Mutating a nanobody against human cytochrome b-c1 complex subunit 7

The target is human cytochrome b-c1 complex subunit 7.

Target sequence: AGKQAVSASGKWLDGIRKWYYNAAGFNKLGLMRDDTIYEDEDVKEAIRRLPENLYNDRMFRIKRALDLNLKHQILPKEQWTKYEEENFYLEPYLKEVIRERKEREEWAKK

Starting nanobody, numbered sequentially like the target: QLQLQESGPGLVKPSETLSLTCTVSGGSVRSPNSAWGWIRQPPGKGLEWIGHIYSFGDTNYNPSLENRVTISVDTSKNQFSLKLSSVTAADTAVYYCARASVLPGPTYHRGQGTLVTVSS

Predicted complex (target, then binder):
């Protein structure tokens, strides 16, 4: 999930991302889309590569969302995450991790 | 499917420690980006969040209770637990264990609850 989102069709994917964003409800908990990606081995490595500030911001958002969820609360509406402010911070790292893995796999076939 | 089941004594004497265990099935306490928590509902009152432990190890406790609360995980038994020390009659409540997750999106699961009465 999310491995090819930017490279497929930017405008079409933006529409799908916005719909998912609003339907999933994670914006009310202050999460970004990239906070919720299933952590397969590629995603785990991408997270490990994040600069310290992005990693810490991610951890803060996840902790806050978990706290709110357990308390059956949501953020005040002015604090909801907005799609227009999404920067998809993990995508550059994930794309590079996937590219490197595919190169290793192609070499192993030879 | 994830299931949570509370267990422990239903009667605790004042000044003693209330100890409850939540057994997790259909999922793992090691699941990433999750929190495992305890909430309670005193008779005739609303739900009160007690605290939780994150999958990455940190804890967060209700400030009104934090001196008396310990939440821990036993990964070998796929369980997490609550210890609430120095109980009084005010701690009589239905106690629920719960899980929150953000993967693949926000979800919440709660057990059926267990009544704990604090009485001589």
């Amino acid at each position: 999930a999310g491995k090819q989102a930017v490279s497929a069709s930017g405008k079409w994917l933006d529409g799908i991302r916005k719909w998912y964003y609003n339907a999933a409800g994670f914006n009310k908990l202050g999460l970004m889309r990239d906070d919720t990606i299933y952590e397969d081995e590629d995603v785990k490595e991408a997270i490990r590569r994040l600069p310290e500030n992005l990693y810490n911001d991610r951890m803060f958002r996840i902790k806050r969302a978990l706290d709110l969820n357990l308390k059956h609360q949501i953020l005040p509406k002015e604090q909801w995450t907005k799609y227009e402010e999404e920067n998809f911070y993990l995508e550059p790292y994930l794309k590079e991790v996937i590219r490197e893995r595919k190169e290793r796999e192609e070499w192993a076939k030879k | 499917q994830l299931q949570l089941q509370e267990s422990g004594p239903g009667l605790v004497k004042p000044s003693e420690t209330l100890s409850l265990t939540c057994t997790v099935s259909g999922g793992s306490v090691r699941s990433p980006n999750s929190a495992w928590g305890w909430i309670r509902q005193p008779p005739g009152k609303g739900l009160e969040w007690i605290g939780h432990i994150y999958s990455f190890g940190d804890t967060n406790y209700n400030p009104s209770l934090e001196n008396r609360v310990t939440i821990s995980v036993d990964t070998s038994k796929n369980q997490f637990s609550l210890k609430l020390s120095s109980v009084t009659a005010a701690d009589t409540a239905v106690y629920y264990c719960a899980r929150a997750s953000v993967l693949p999106g926000p979800t919440y699961h709660r057990g059926q609850g267990t009544l704990v009465t604090v009485s001589s």

All structures and outcomes described here are computed predictions rather than measurements.

The first step mutates the binder from T to S at position 107, a CDR3 residue whose backbone hydrogen-bonds to target N69. According to the prediction, the variant binds about as well as the starting design, which remains the running best. S107 keeps the bond, as expected of a contact made by the main chain.

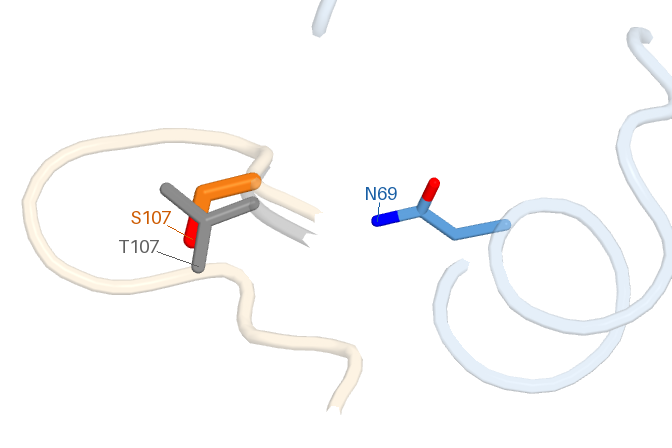
T to S at position 107 beside target N69, with the old side chain gray, the new one orange and the target blue. These views use one predicted model apiece and draw its polar contacts as dashes; only those that persist from model to model count as bonds in the text.

The next step pairs A to V at position 35 with S to Y at position 101. A35, in CDR1, rests against target L66, while S101, in CDR3, only grazes target L66 and N69. The pair is predicted to make the binder far worse at holding the target, and is dropped. No reliable bound arrangement emerges. Either larger side chain might crowd the interface.

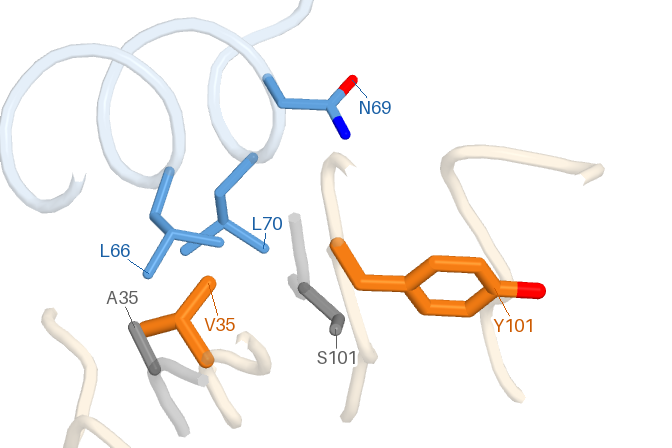
A to V at position 35 and S to Y at position 101, with target L66, N69 and L70.

In CDR2, N to R at position 60 replaces a residue that hydrogen-bonds to target D67. So mutated, the binder is expected to bind about as strongly, and N60 stays. R60 forms a salt bridge with target D67 but also lies near target K71, so repulsion may cancel the attraction.

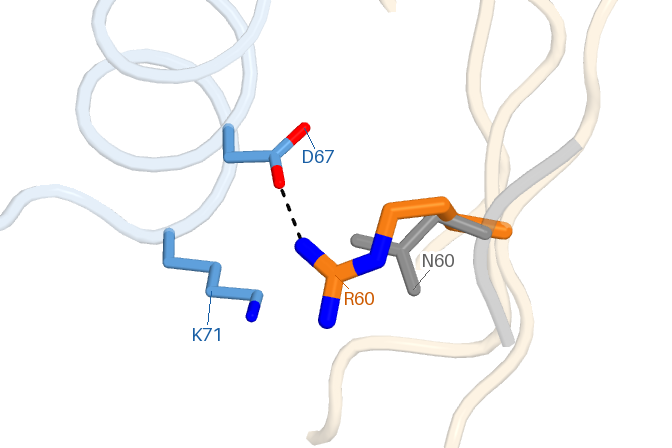
N to R at position 60, with target D67 and K71.

N to F at position 33 comes with Y to R at position 108. N33 hydrogen-bonds to target E39 and touches I62; Y108 lies against target L70 and H72, hydrogen-bonding to the latter. The model gives greatly impaired binding, and both are discarded. The complex is too uncertain to show which mutation is responsible.

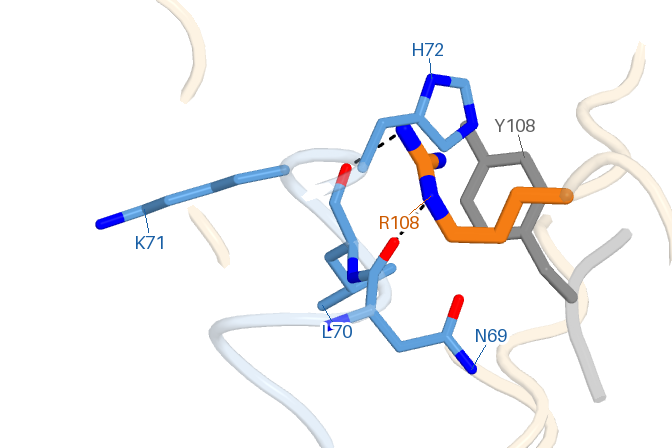
Y to R at position 108, with target N69, L70, K71 and H72.

Next, Y to F at position 54 accompanies T to S at position 107. Y54, in CDR2, packs against target K63, L66 and D67 and hydrogen-bonds to D67, while T107 makes its backbone bond to target N69. The predicted affinity roughly equals that of the running best, which stands. F54 keeps target K63 and L66 but loses D67, and S107 preserves the backbone bond. The tyrosine hydroxyl appears dispensable.

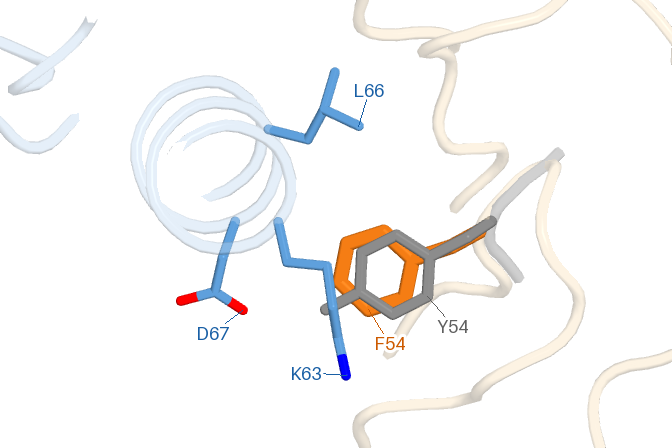
Y to F at position 54, with target K63, L66 and D67.

Y to V at position 54 puts a short, branched side chain where the ring meets target K63, L66 and D67. This variant is predicted to bind far worse than the running best and is rejected. V54 scarcely reaches target L66. Binder H52 also loses its hydrogen bond to target D67, and binder F56 its contact with target K63, suggesting that the ring supports its neighbours.

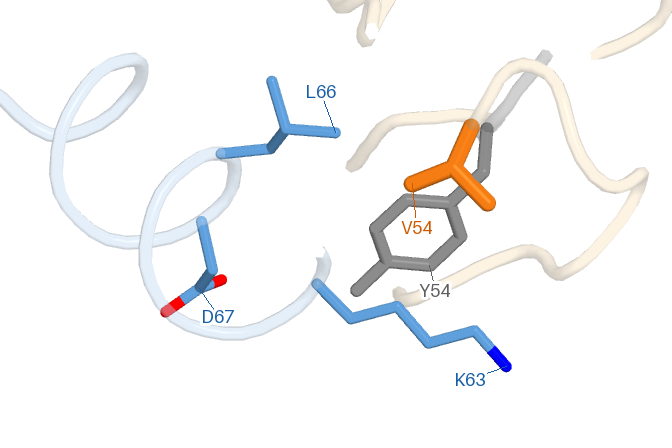
Y to V at position 54, with target K63, L66 and D67.

Y to E at position 54 exchanges the same ring for an acid. According to the prediction, this makes the binder far worse at holding the target, so it is not kept. E54 forms a salt bridge with target K63 but leaves L66, and binder H52 and F56 suffer the same losses as with valine. A charge pair apparently cannot replace aromatic packing.

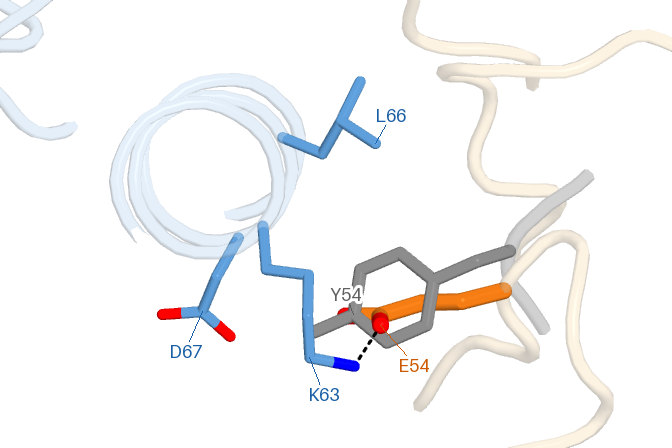
Y to E at position 54, with target K63, L66 and D67.

Y to F at position 54 is now tried alone, removing just the hydroxyl that bonds to target D67. The binder is expected to bind more strongly, and this becomes the running best. F54 packs against target K63 and L66; binder L103 gains target I62, while binder A35 loses target L66. The ring seems to be what matters, suiting both leucine and the hydrocarbon stem of lysine. The contacts do not explain why the gain is absent alongside S107.

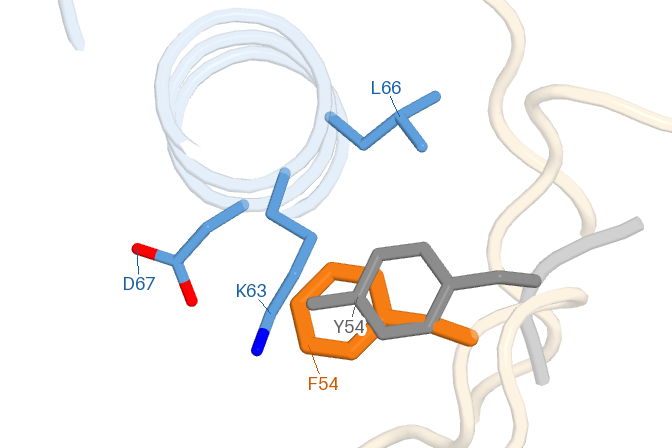
Y to F at position 54, with target K63, L66 and D67.

In CDR3, L to Q at position 103 alters a residue now touching target T36 and I62. The model gives slightly improved binding, and Q103 is carried forward. It still touches target T36, adds packing against E39, and hydrogen-bonds to both E39 and the backbone of D35. An amide probably suits this polar patch better than leucine, although some neighbouring CDR3 contacts are lost.

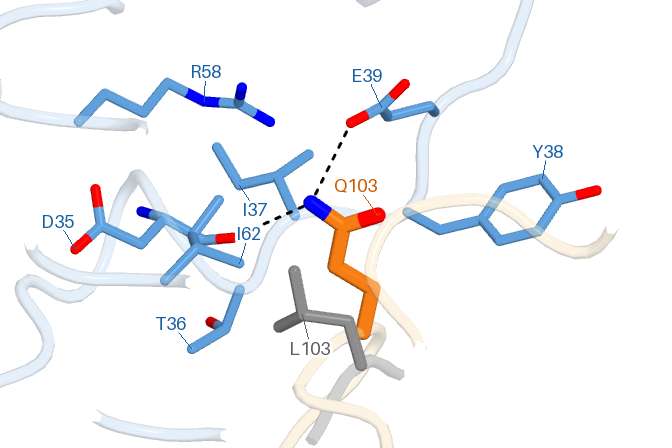
L to Q at position 103, with target residues including D35, T36, E39 and I62.

N to S at position 33 is then combined with T to S at position 107. N33 bonds to target E39 and touches I62, and the T107 backbone bonds to target N69. The computed affinity slightly exceeds that of the running best, so both are adopted. The serines preserve those contacts, while binder P32 gains target E39 and binder F56 gains target I62. The loops may settle more closely, but neither mutation can take sole credit.

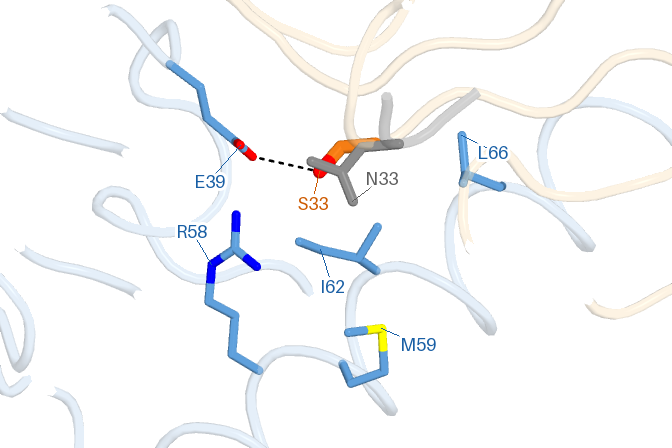
N to S at position 33, with target residues including E39 and I62.

V to F at position 102 enlarges a side chain nestled against target L31, I62 and L66. The variant is predicted to bind much like the running best, and V102 stays. F102 trades target I62 for F26, L29, A65 and N69, but binder S107 loses its backbone bond to target N69. These losses may offset the broader packing.

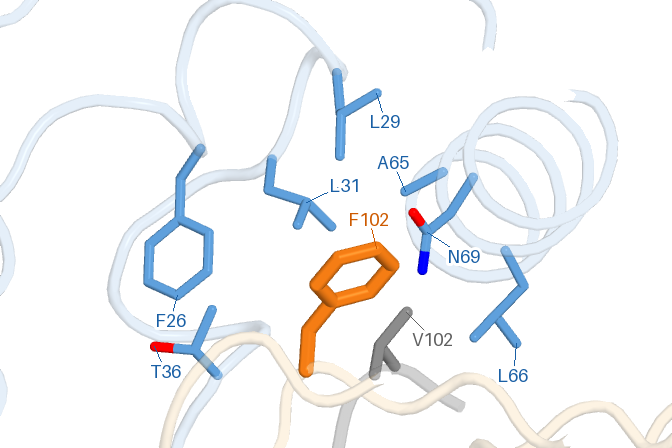
V to F at position 102, with target residues including F26, L29, L31, A65, L66 and N69.

H to K at position 52 is paired with V to Y at position 102. H52 packs against target D67 and L70 and hydrogen-bonds to D67; V102 touches target L31, I62 and L66. The prediction makes this binder far worse at holding the target, and it is set aside. With no trustworthy placement on the target, the cause is unresolved. The tolerance of F102 casts some suspicion on K52, though tyrosine's extra hydroxyl could also matter.

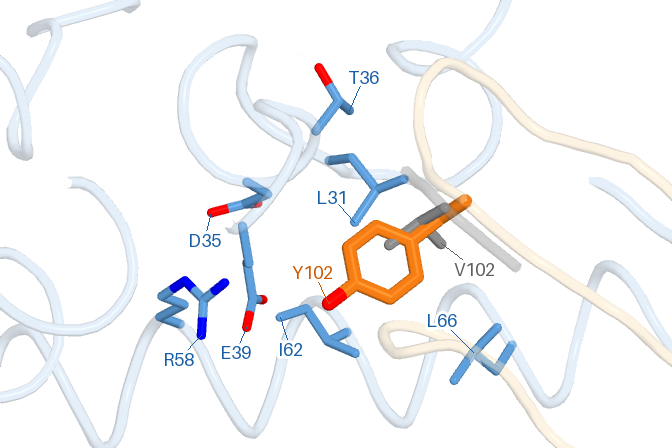
V to Y at position 102, with target residues including L31, I62 and L66.

Another step joins S to N at position 33 with P to G at position 104. S33 contacts target E39 and I62, whereas P104 merely brushes target T36. Binding is expected to be about as strong, leaving the running best unchanged. N33 keeps the serine's contacts, and the G104 backbone bonds to target Y20 and T36. Binder Q103 lets go of target E39, however, perhaps balancing the gain.

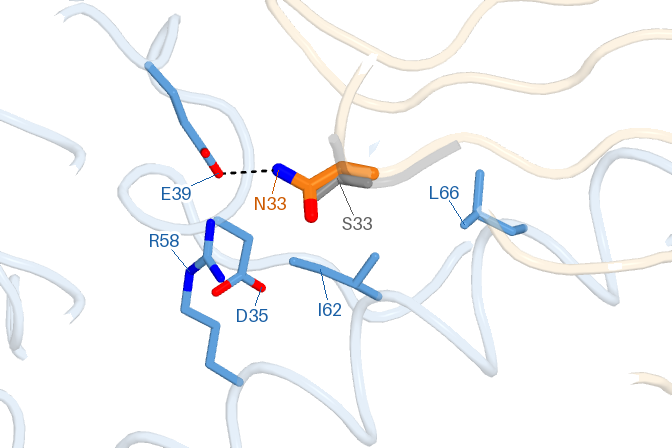
S to N at position 33, with target residues including E39 and I62.

S to W at position 101 and P to S at position 104 change residues in light contact, the former with target L66 and N69, the latter with target T36. Modelled binding is impaired, and neither is kept. W101 reaches target Y38, while S104 finds no lasting partner. Binder F56, Q103 and Y108 lose packing against target I62, E39 and H72 respectively, so the pair may disturb the wider fit.

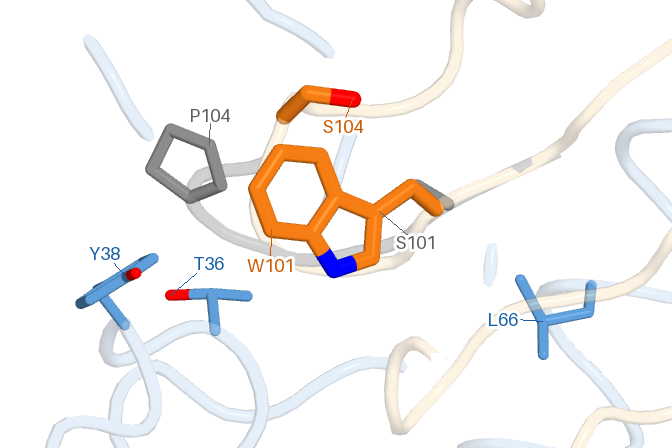
S to W at position 101 and P to S at position 104, with target T36, Y38 and L66.

Y to R at position 108 returns alone, replacing the ring against target L70 and H72. Its predicted affinity about equals that of the running best, and Y108 stays. R108 still packs against and bonds to target H72, exchanging L70 for N69. This points to F33 as the likelier problem in the earlier pairing, although the surrounding design has since changed.

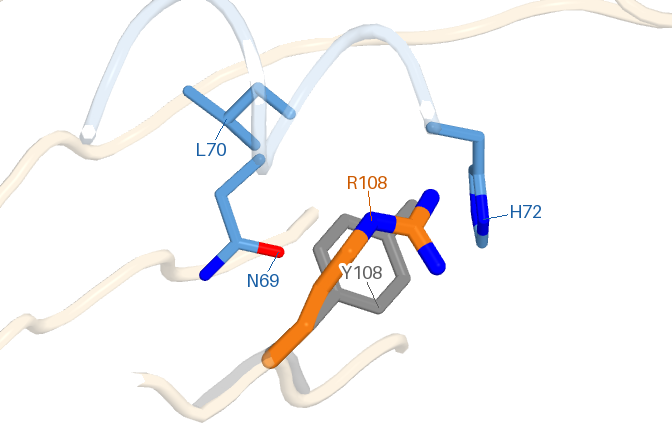
Y to R at position 108, with target N69, L70 and H72.

A to F at position 35 comes with G to S at position 105. A35 sits against target L66, and G105 just skims target T36. The variant is predicted to bind far worse than the running best and is discarded, yielding no dependable complex. Both steps that enlarge A35 end this way, suggesting limited room there, though neither isolates that mutation.

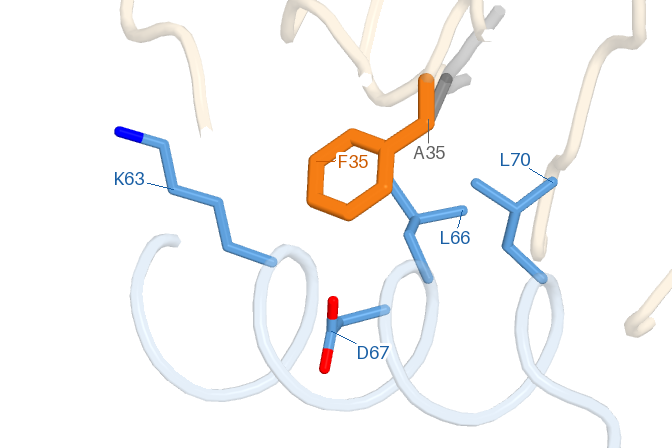
A to F at position 35, with target K63, L66, D67 and L70.

F to Q at position 56 and P to N at position 106 introduce amides where F56 covers target M59, I62 and K63 and P106 meets target F26 and L29. According to the prediction, the binder is no better or worse at holding the target, and the running best stands. Q56 makes only faint contact and N106 none that persists. Binder P104 now meets target F26, which may partly compensate, but the contacts do not fully explain the tolerance.

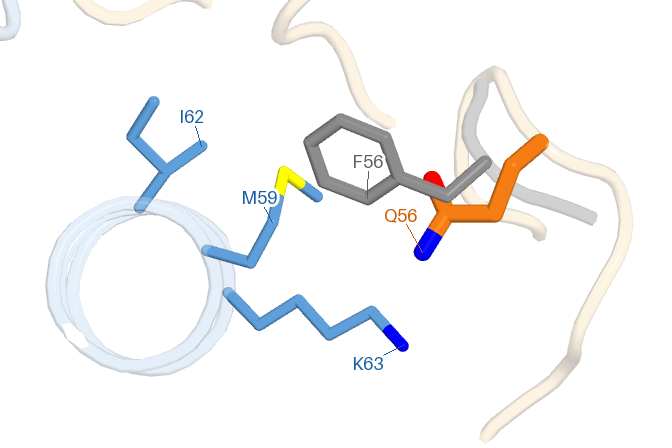
F to Q at position 56, with target M59, I62 and K63.

P to G at position 104, on its own, removes the proline that brushes target T36. The binder is expected to bind about as strongly, so P104 stays. G104 makes a backbone-to-backbone bond with target T36, while binder Q103 again loses its bond to target E39, apparently an even trade.

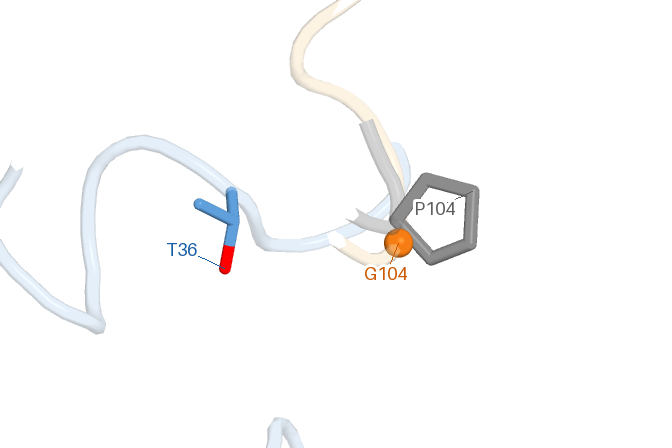
P to G at position 104, with target T36.

S to N at position 55 is combined with Q to L at position 103. S55 has no stable target contact, while Q103 bonds to target D35 and E39 and packs against T36, I37 and E39. The model gives impaired binding, and the pair is rejected. N55 remains unengaged; L103 touches target T36 and bonds through its backbone to target Y20. Losing the amide's hydrogen bonds is a plausible cause, consistent with the earlier gain from Q103, although N55 may contribute.

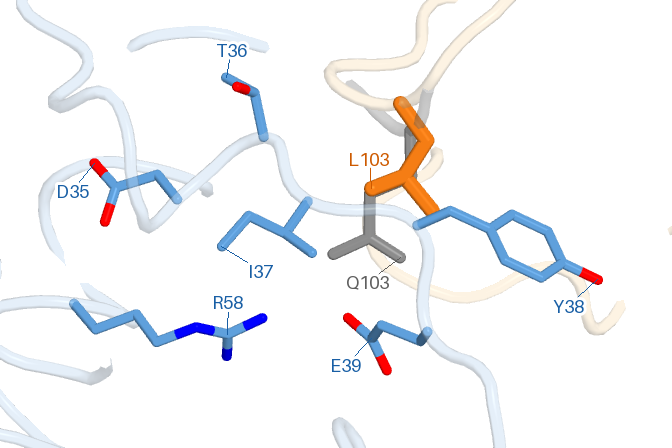
Q to L at position 103, with target residues including D35, T36, I37 and E39.

The best design overall carries N to S at position 33, Y to F at position 54, L to Q at position 103 and T to S at position 107. It is predicted to bind far better than the starting design, with a confidently modelled interface.

Final sequence: QLQLQESGPGLVKPSETLSLTCTVSGGSVRSPSSAWGWIRQPPGKGLEWIGHIFSFGDTNYNPSLENRVTISVDTSKNQFSLKLSSVTAADTAVYYCARASVQPGPSYHRGQGTLVTVSS

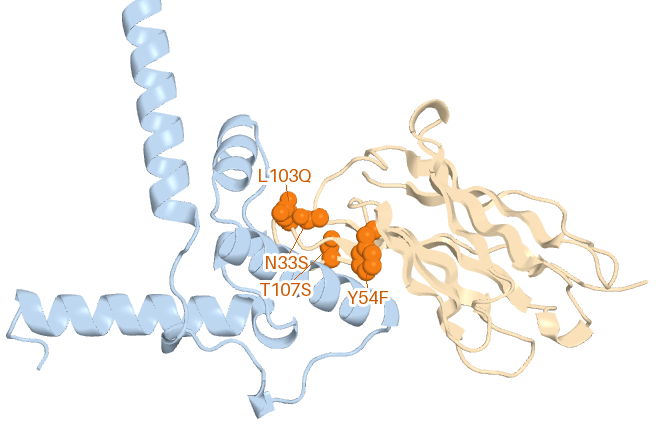
The whole final complex, with the target pale blue, the binder pale orange and the side chains that differ from the start as orange spheres.

The predictions favor a binder that covers the target's helical face around I62, K63, L66, D67 and L70 while reaching its polar stretch from D35 to E39. The clearest preference is for an aromatic ring at binder position 54, with phenylalanine the best tried. A smaller one is for glutamine at 103, whose amide bonds to target D35 and E39. Around them, binder H52 and N60 hydrogen-bond to target D67, binder D58 pairs with target K63, and a hydrophobic residue at binder position 102 meets target L31 and L66. Serine or asparagine suits binder position 33, while positions 56, 60, 104, 106, 107 and 108 tolerate some change.

The predictions argue against valine or glutamate at binder position 54. Less certainly, because the evidence comes from paired mutations, they disfavor lysine at 52 and larger side chains at 33, 35 and 101. They favor keeping the existing packing and hydrogen bonds intact over adding a salt bridge or a bigger ring at their expense.